Interviewer: The target is the Acetobacter [ribosomal protein bS18]-alanine N-acetyltransferase: MTVHVQEASVVYAPLLANIHTQCFGAGAQWDEAAIMALLSSPGVQAGLVMVKDQPAGFIMLRSVVDEAEVLTICILPEYRKRGLAQRLLAWCIQVGQHNGMQNLFLEVSVNNQSARALYEKQGFEKLGLRKKYYEDGSDALVLGRSCQAVSP

The starting binder is a nanobody, numbered sequentially along its chain: QVQLVESGGGMVQPGGSLRLSCAASGFTFSLWHMSWVRRAPGKGPEWVSYINNRGSYTDYADSVKGRFTISRDNAKNTLYLQMNSLKPEDTALYYCARGFFFRRSPKGDIWGQGTQVTVSS

Co-folded model of the target and the binder:
Amino acid sequence: MTVHVQEASVVYAPLLANIHTQCFGAGAQWDEAAIMALLSSPGVQAGLVMVKDQPAGFIMLRSVVDEAEVLTICILPEYRKRGLAQRLLAWCIQVGQHNGMQNLFLEVSVNNQSARALYEKQGFEKLGLRKKYYEDGSDALVLGRSCQAVSP
Amino acid sequence: QVQLVESGGGMVQPGGSLRLSCAASGFTFSLWHMSWVRRAPGKGPEWVSYINNRGSYTDYADSVKGRFTISRDNAKNTLYLQMNSLKPEDTALYYCARGFFFRRSPKGDIWGQGTQVTVSS
């Protein structure tokens, strides 16, 4: 099974928007214009995971000064539970390292047990809690890790 | 051209109020987190407040919590800071800053020129 992650430039915005629409509910979806605006901004990069030359998901990060933030990560439903999110996160950490970032941060719903387990396995630690962060009233955990630490 | 322009500063007596504005242009404002940072005379920069890109989460320095309110209008590309119950120690040059992830830190990649707030009797 051939799996690889490639950087996706702004020309991939329609594809990334299509993937995002399949991964999130209507209130949380990013349209093509939003993705184009993000990818056209300094410090924003996206990684696209391919399975046998078929797009399966992507991750997007934003590097600002000495810190990076995961903006979104999604895997198409038919490709889940194959370690692809882990591959995308590993790529994201390597990009942060190459960009000279000190830390990588993200938010995750307290209710998203599978995502939390993935991040803990990848060395992310709890830094805080943002109450009523999401539209449904749920809290977000703020997680972080050093970009320069060796991944477990 | 990415630009942030602060306005609304001025001189006010202790206990007074001011509302600062920060007009953003040259980028898609609604996709970026924003902060207010201030620099008092003779001091280094001090983080004041943070708001995430959607406006759903805010945070404040302890010294201003309960008196200051950060808000944003993404349709107007404008960030606001409502400052109530002003004290002489709030005297500073106030800057808005773009692009910082959640941190109680006076960091950002793009800054405005600042607007002066002076609180004196």

Where does it sit?

Designer: Against target strands carrying Arg62, Glu67, Glu69, Phe105 and Arg130, with nearby loops and a helix bearing Leu38. Every structure, and every gain or loss in binding, is a computational estimate rather than a measurement.

Interviewer: With that nanobody as the template, is N52D/F101M worth keeping?

Designer: Asn52 in CDR2 grazes target Tyr133, while Phe101 in CDR3 rests against target Glu69, Phe105, Leu106, Glu107 and Val142. No, predicted binding declines. No reliable pose emerges, but flexible methionine may replace a broad ring poorly.

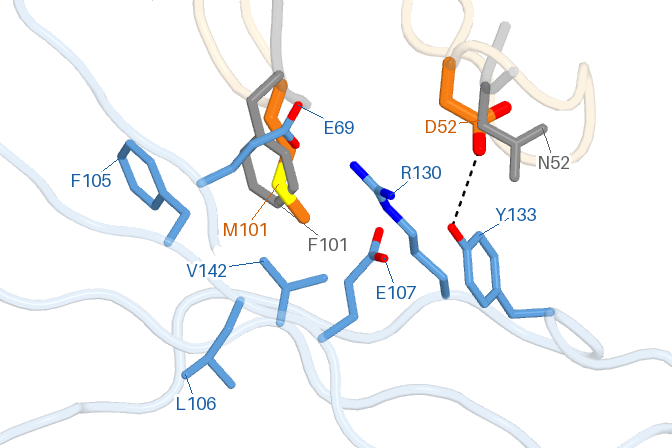
F101M and N52D, old side chains gray and new ones orange, are shown with target residues in blue, including Phe105 and Tyr133. Throughout, dashed lines are the polar contacts of just the one model drawn; a bond that most other predictions lack is treated as absent in the text.

Interviewer: Does F101R/F102D/G108W/D109W bring stronger binding?

Designer: Besides Phe101, this replaces Phe102, which touches target Val142, and Gly108 and Asp109, beside target Val65 and Val64. No, modelled binding weakens. Charges may suit the phenylalanines' partly nonpolar patch badly, or the tryptophans may crowd the loop.

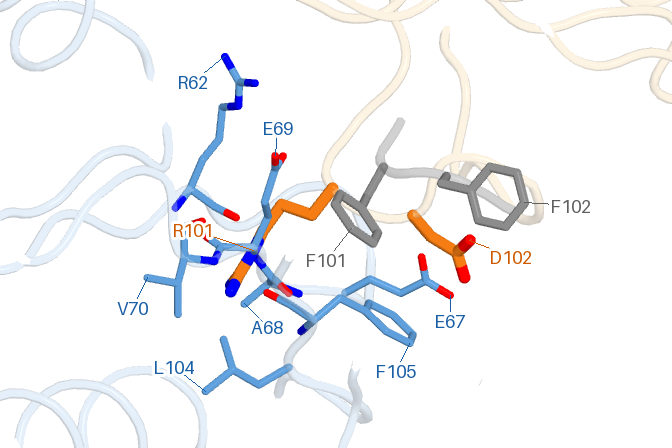
F101R and F102D are overlaid on the template's pose near target Glu67, Glu69 and Phe105.

Interviewer: Is W32Y/H33Y/P106V/K107A likely to reinforce the interaction?

Designer: In CDR1, Trp32 lies against target Ser41 and Arg62, and His33 hydrogen-bonds to target Glu69. Pro106 has no consistent partner, and Lys107 forms a salt bridge with target Asp66. The interaction is predicted to suffer, possibly because two partners for target acids are replaced.

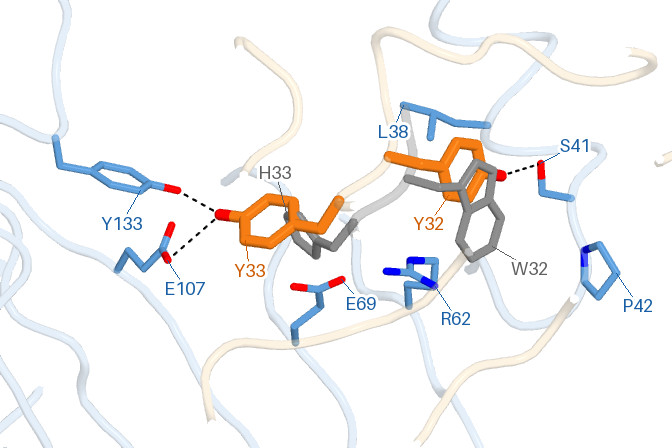
W32Y and H33Y appear with target Ser41, Arg62 and Glu69.

Interviewer: Is the N52F/F102V design a better binder?

Designer: Asn52 brushes target Tyr133, and Phe102 meets target Val142. It is computed to be poorer. Added bulk at 52 or shorter reach at 102 could be responsible.

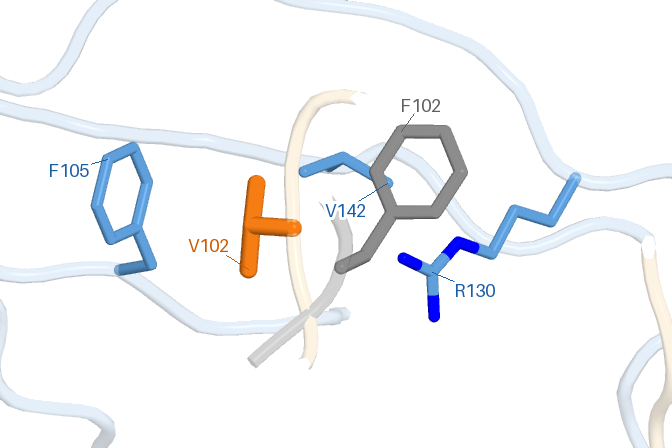
F102V appears with target Phe105, Arg130 and Val142.

Interviewer: Does L31W/W32Q improve complementarity?

Designer: Leu31 nestles against target Ala34 and Leu38, its backbone bonding to target Arg62, which Trp32 also touches. No, predicted binding worsens. Tryptophan may be too large beside the helix, and glutamine offers the arginine no aromatic face.

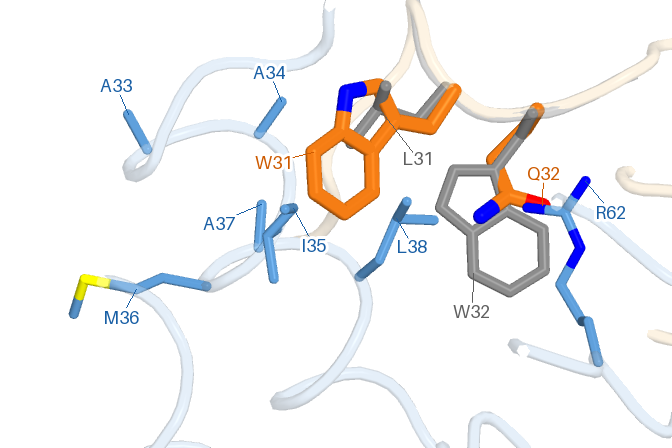
L31W and W32Q are overlaid on the template's pose near target Ala34, Leu38 and Arg62.

Interviewer: Should I worry about W32Y/F102G?

Designer: Trp32 covers target Ser41 and Arg62, and Phe102 covers target Val142. Yes, binding is expected to fall. Both substitutions shrink the packing surface, and glycine may loosen CDR3.

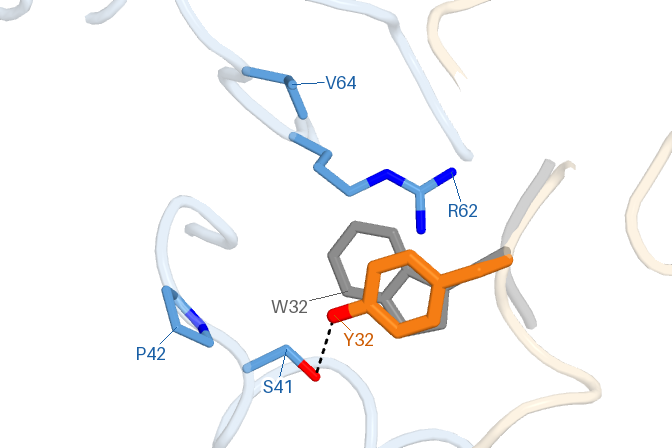
W32Y appears with target Ser41, Pro42, Arg62 and Val64.

Interviewer: Would N52D/Y57R be worth adopting?

Designer: Asn52 skims target Tyr133, and Tyr57 leans on target Arg130 and Tyr133. No, computed binding declines. An arginine at 57 could be repelled by target Arg130, though there is no dependable pose to check.

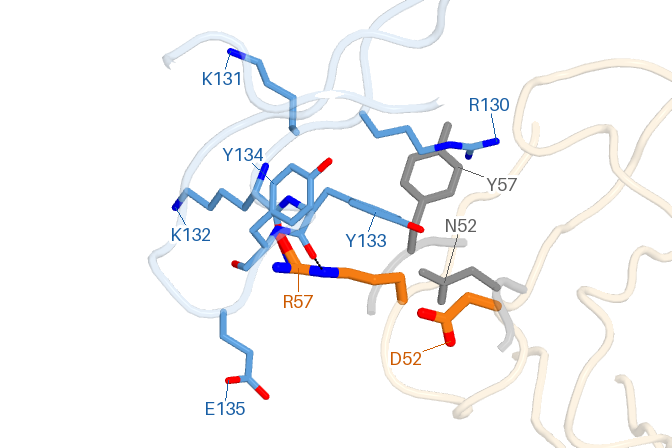
Y57R and N52D appear with target Arg130, Lys131 and Tyr133.

Interviewer: Does Y50F/G99A/R103G/G108E strengthen binding?

Designer: Tyr50, Gly99 and Gly108 lightly touch target Arg130, Val64 and Val65, respectively. Arg103 contacts target Phe105 and forms a salt bridge with target Glu67. No, modelled binding weakens. Changing where the glycines fall may reshape CDR3, but no cause is isolated.

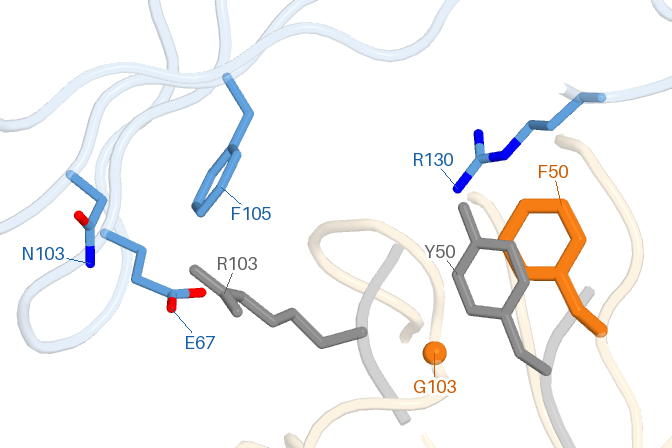
R103G and Y50F appear with target Glu67, Phe105 and Arg130.

Interviewer: Is Y57W/F100Y/F102M/R103N likely to reinforce the interaction?

Designer: Tyr57 sits on target Arg130 and Tyr133, Phe100 and Arg103 on target Glu67, and Phe102 on target Val142. Yes, the predicted gain is large, and this becomes the template.

Trp57 keeps the old packing and hydrogen-bonds to the backbone of target Lys131. Tyr100 spreads across target Val65 to Glu67, bonding to Asp66. Met102 meets target Phe105, and Asn103 bonds to target Arg130. The backbones of Phe101 and Met102 both bond to target Glu67, and Leu31 reaches target Ala37. CDR3 may therefore be better seated, though no single substitution can take the credit.

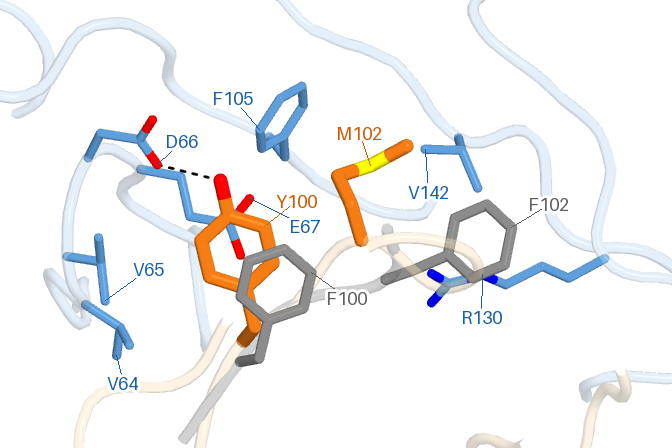
F100Y and F102M appear with target Asp66, Glu67 and Phe105.

Interviewer: Is N103D/D109S better than this new template?

Designer: Asn103 has its bond to target Arg130, and Asp109 rests on target Val64. No, it is predicted to be far poorer. Serine may give up useful packing, but without a settled pose the cause is unclear.

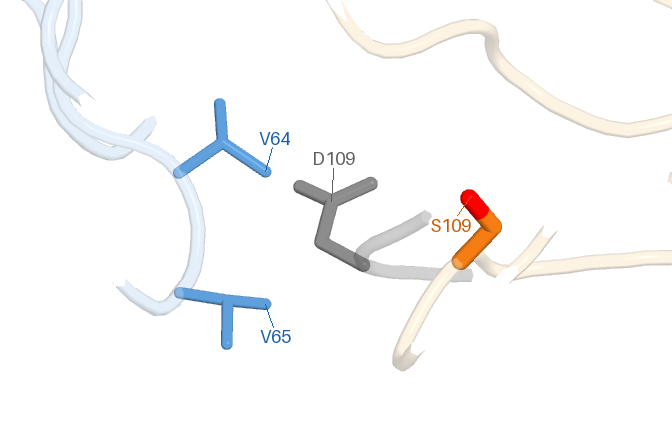
D109S appears with target Val64 and Val65.

Interviewer: Does L31Y/F101I improve the fit?

Designer: Leu31 contacts target Ala37 and Leu38, while Phe101 spans the patch around target Phe105. No, computed binding worsens sharply. Tyrosine may crowd the helix, and branched isoleucine may fit badly where a flat ring lies.

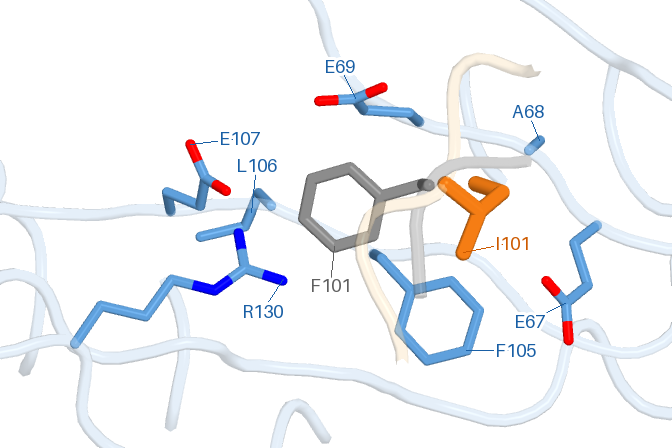
F101I appears with target Glu69, Phe105 and Glu107.

Interviewer: Is W57Y/M102D cause for worry?

Designer: Trp57 engages target Arg130, Lys131 and Tyr133, and Met102 engages target Glu67 and Phe105. Yes, predicted binding drops steeply. Tyr57 retains the packing without the hydrogen bond. Asp102 keeps its backbone bond but loses target Phe105 and puts negative charge beside target Glu67, which probably repels it.

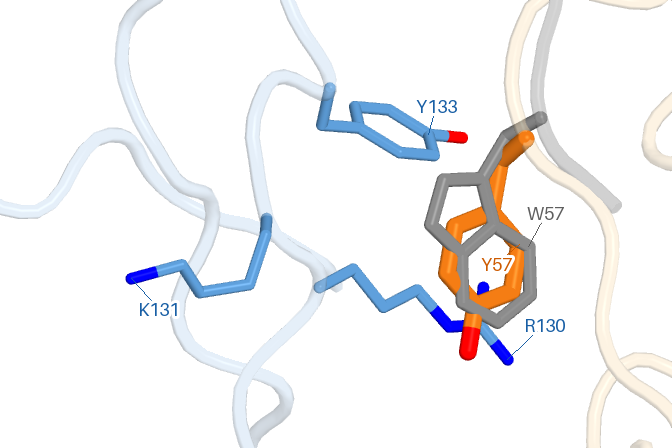
W57Y appears with target Arg130, Lys131 and Tyr133.

Interviewer: Would L31I/H33G/G99I/F101E be worth keeping?

Designer: Leu31 meets the target helix, His33 bonds to target Glu69, Gly99 grazes target Val64, and Phe101 touches target Glu69 and Glu107, among others. No, modelled binding declines greatly. No clear pose results, but losing histidine's bond and adding an acid among acids are plausible costs.

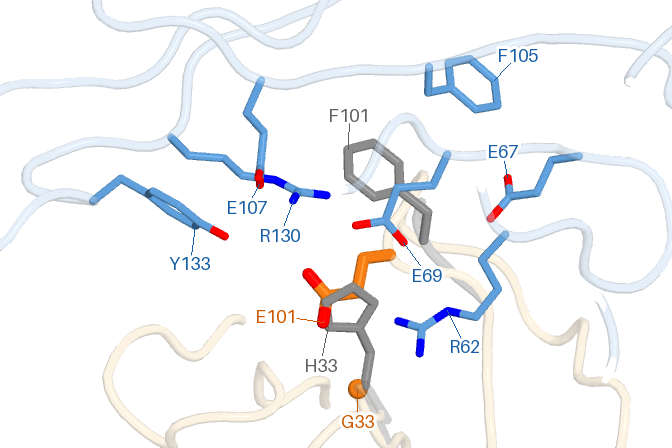
F101E and H33G are overlaid on the template's pose near target Glu67, Glu69 and Glu107.

Interviewer: Does W32S/M102K give stronger binding?

Designer: Trp32 now lies on target Pro42 and Arg62, and Met102 on target Phe105. No, binding is expected to be much weaker. Small serine and charged lysine probably cannot supply the same nonpolar packing.

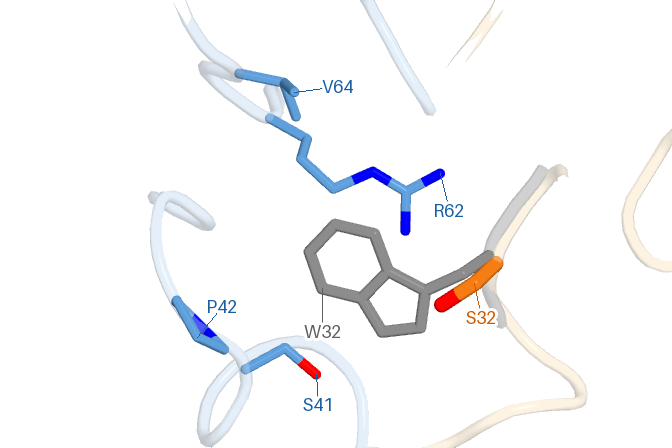
W32S is overlaid on the template's pose near target Pro42 and Arg62.

Interviewer: Might L31W/K107D reinforce the interaction?

Designer: Leu31 fits against target Ala37 and Leu38, and Lys107 pairs with target Asp66. No, it is predicted to be badly undermined. Charge reversal could turn attraction into repulsion, and tryptophan may again be too bulky.

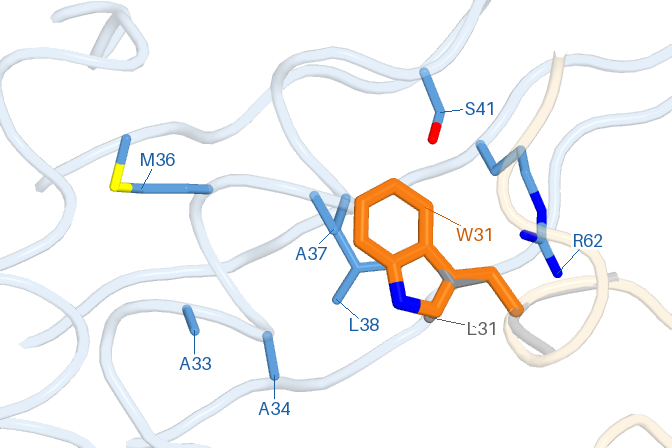
L31W is overlaid on the template's pose near target Ala37, Leu38 and Arg62.

Interviewer: Does W57Y/K107A make a better binder?

Designer: Trp57 lies along target Arg130 and Tyr133 and bonds to Lys131, while Lys107 holds target Asp66. No, it is computed to be much poorer. Tyr57 still packs but lacks the hydrogen bond, and Ala107 finds no lasting contact. The smaller ring, the missing salt bridge or both may matter.

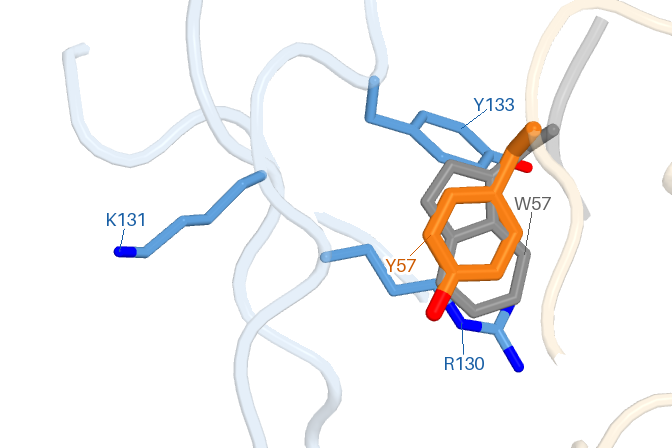
W57Y is shown beside target Arg130, Lys131 and Tyr133.

Interviewer: Does Y100E/N103D improve complementarity?

Designer: Tyr100 covers target Val65 to Glu67 and bonds to Asp66, and Asn103 bonds to target Arg130. Predicted binding does improve, making this the template. Yet Glu100 only brushes target Glu67, and Asp103 has no stable partner. Trp57 loses its bond to target Lys131, and Phe101 loses its packing on target Leu106 and its backbone bond to target Arg130. The contacts do not explain the gain.

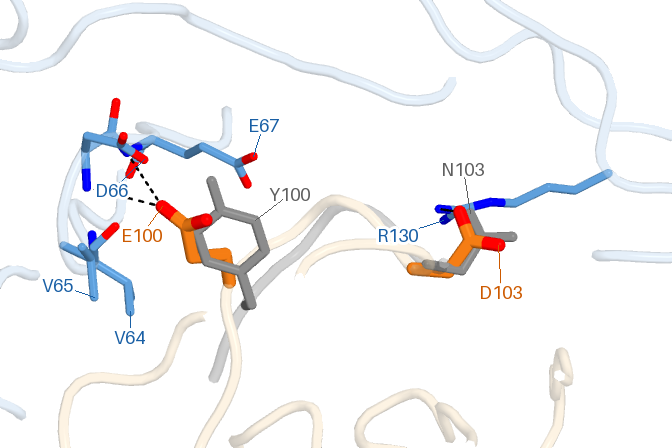
Y100E and N103D appear with target Asp66, Glu67 and Arg130.

Interviewer: Which design is best overall?

Designer: That one, carrying Y57W/F100E/F102M/R103D relative to the start. Its interface is confidently modelled, and its predicted binding is far better than the starting nanobody's. Its sequence is: QVQLVESGGGMVQPGGSLRLSCAASGFTFSLWHMSWVRRAPGKGPEWVSYINNRGSWTDYADSVKGRFTISRDNAKNTLYLQMNSLKPEDTALYYCARGEFMDRSPKGDIWGQGTQVTVSS

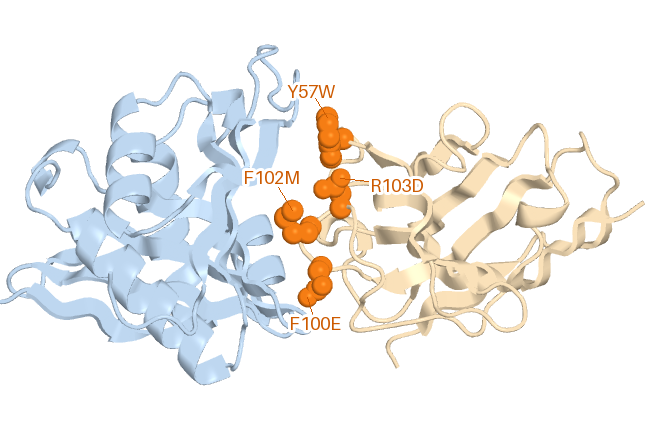
The final complex shows the target in pale blue and the binder in pale orange, with side chains that differ from the start as orange spheres.

Interviewer: What does this target want from a binder?

Designer: In CDR1, the predictions favor a medium-sized nonpolar Leu31 on the target helix, a broad Trp32 ring against target Arg62, and His33 bonding to target Glu69. In CDR2, they favor aromatic Trp57 on target Arg130 and Tyr133. In CDR3, they favor uncharged Met102 on target Phe105 with its backbone bonded to target Glu67, positive Lys107 at target Asp66, and Asp109 against target Val64.

Binder positions 100 and 103 accept acids together, for unclear reasons. Phe101 is not among the final model's firm contacts, yet every design replacing it fares worse. The predictions discourage bulky rings at 31, smaller residues at 32, charges at 101 or 102, and losing the positive charge at 107. Because the substitutions all come in groups, each preference remains an inference.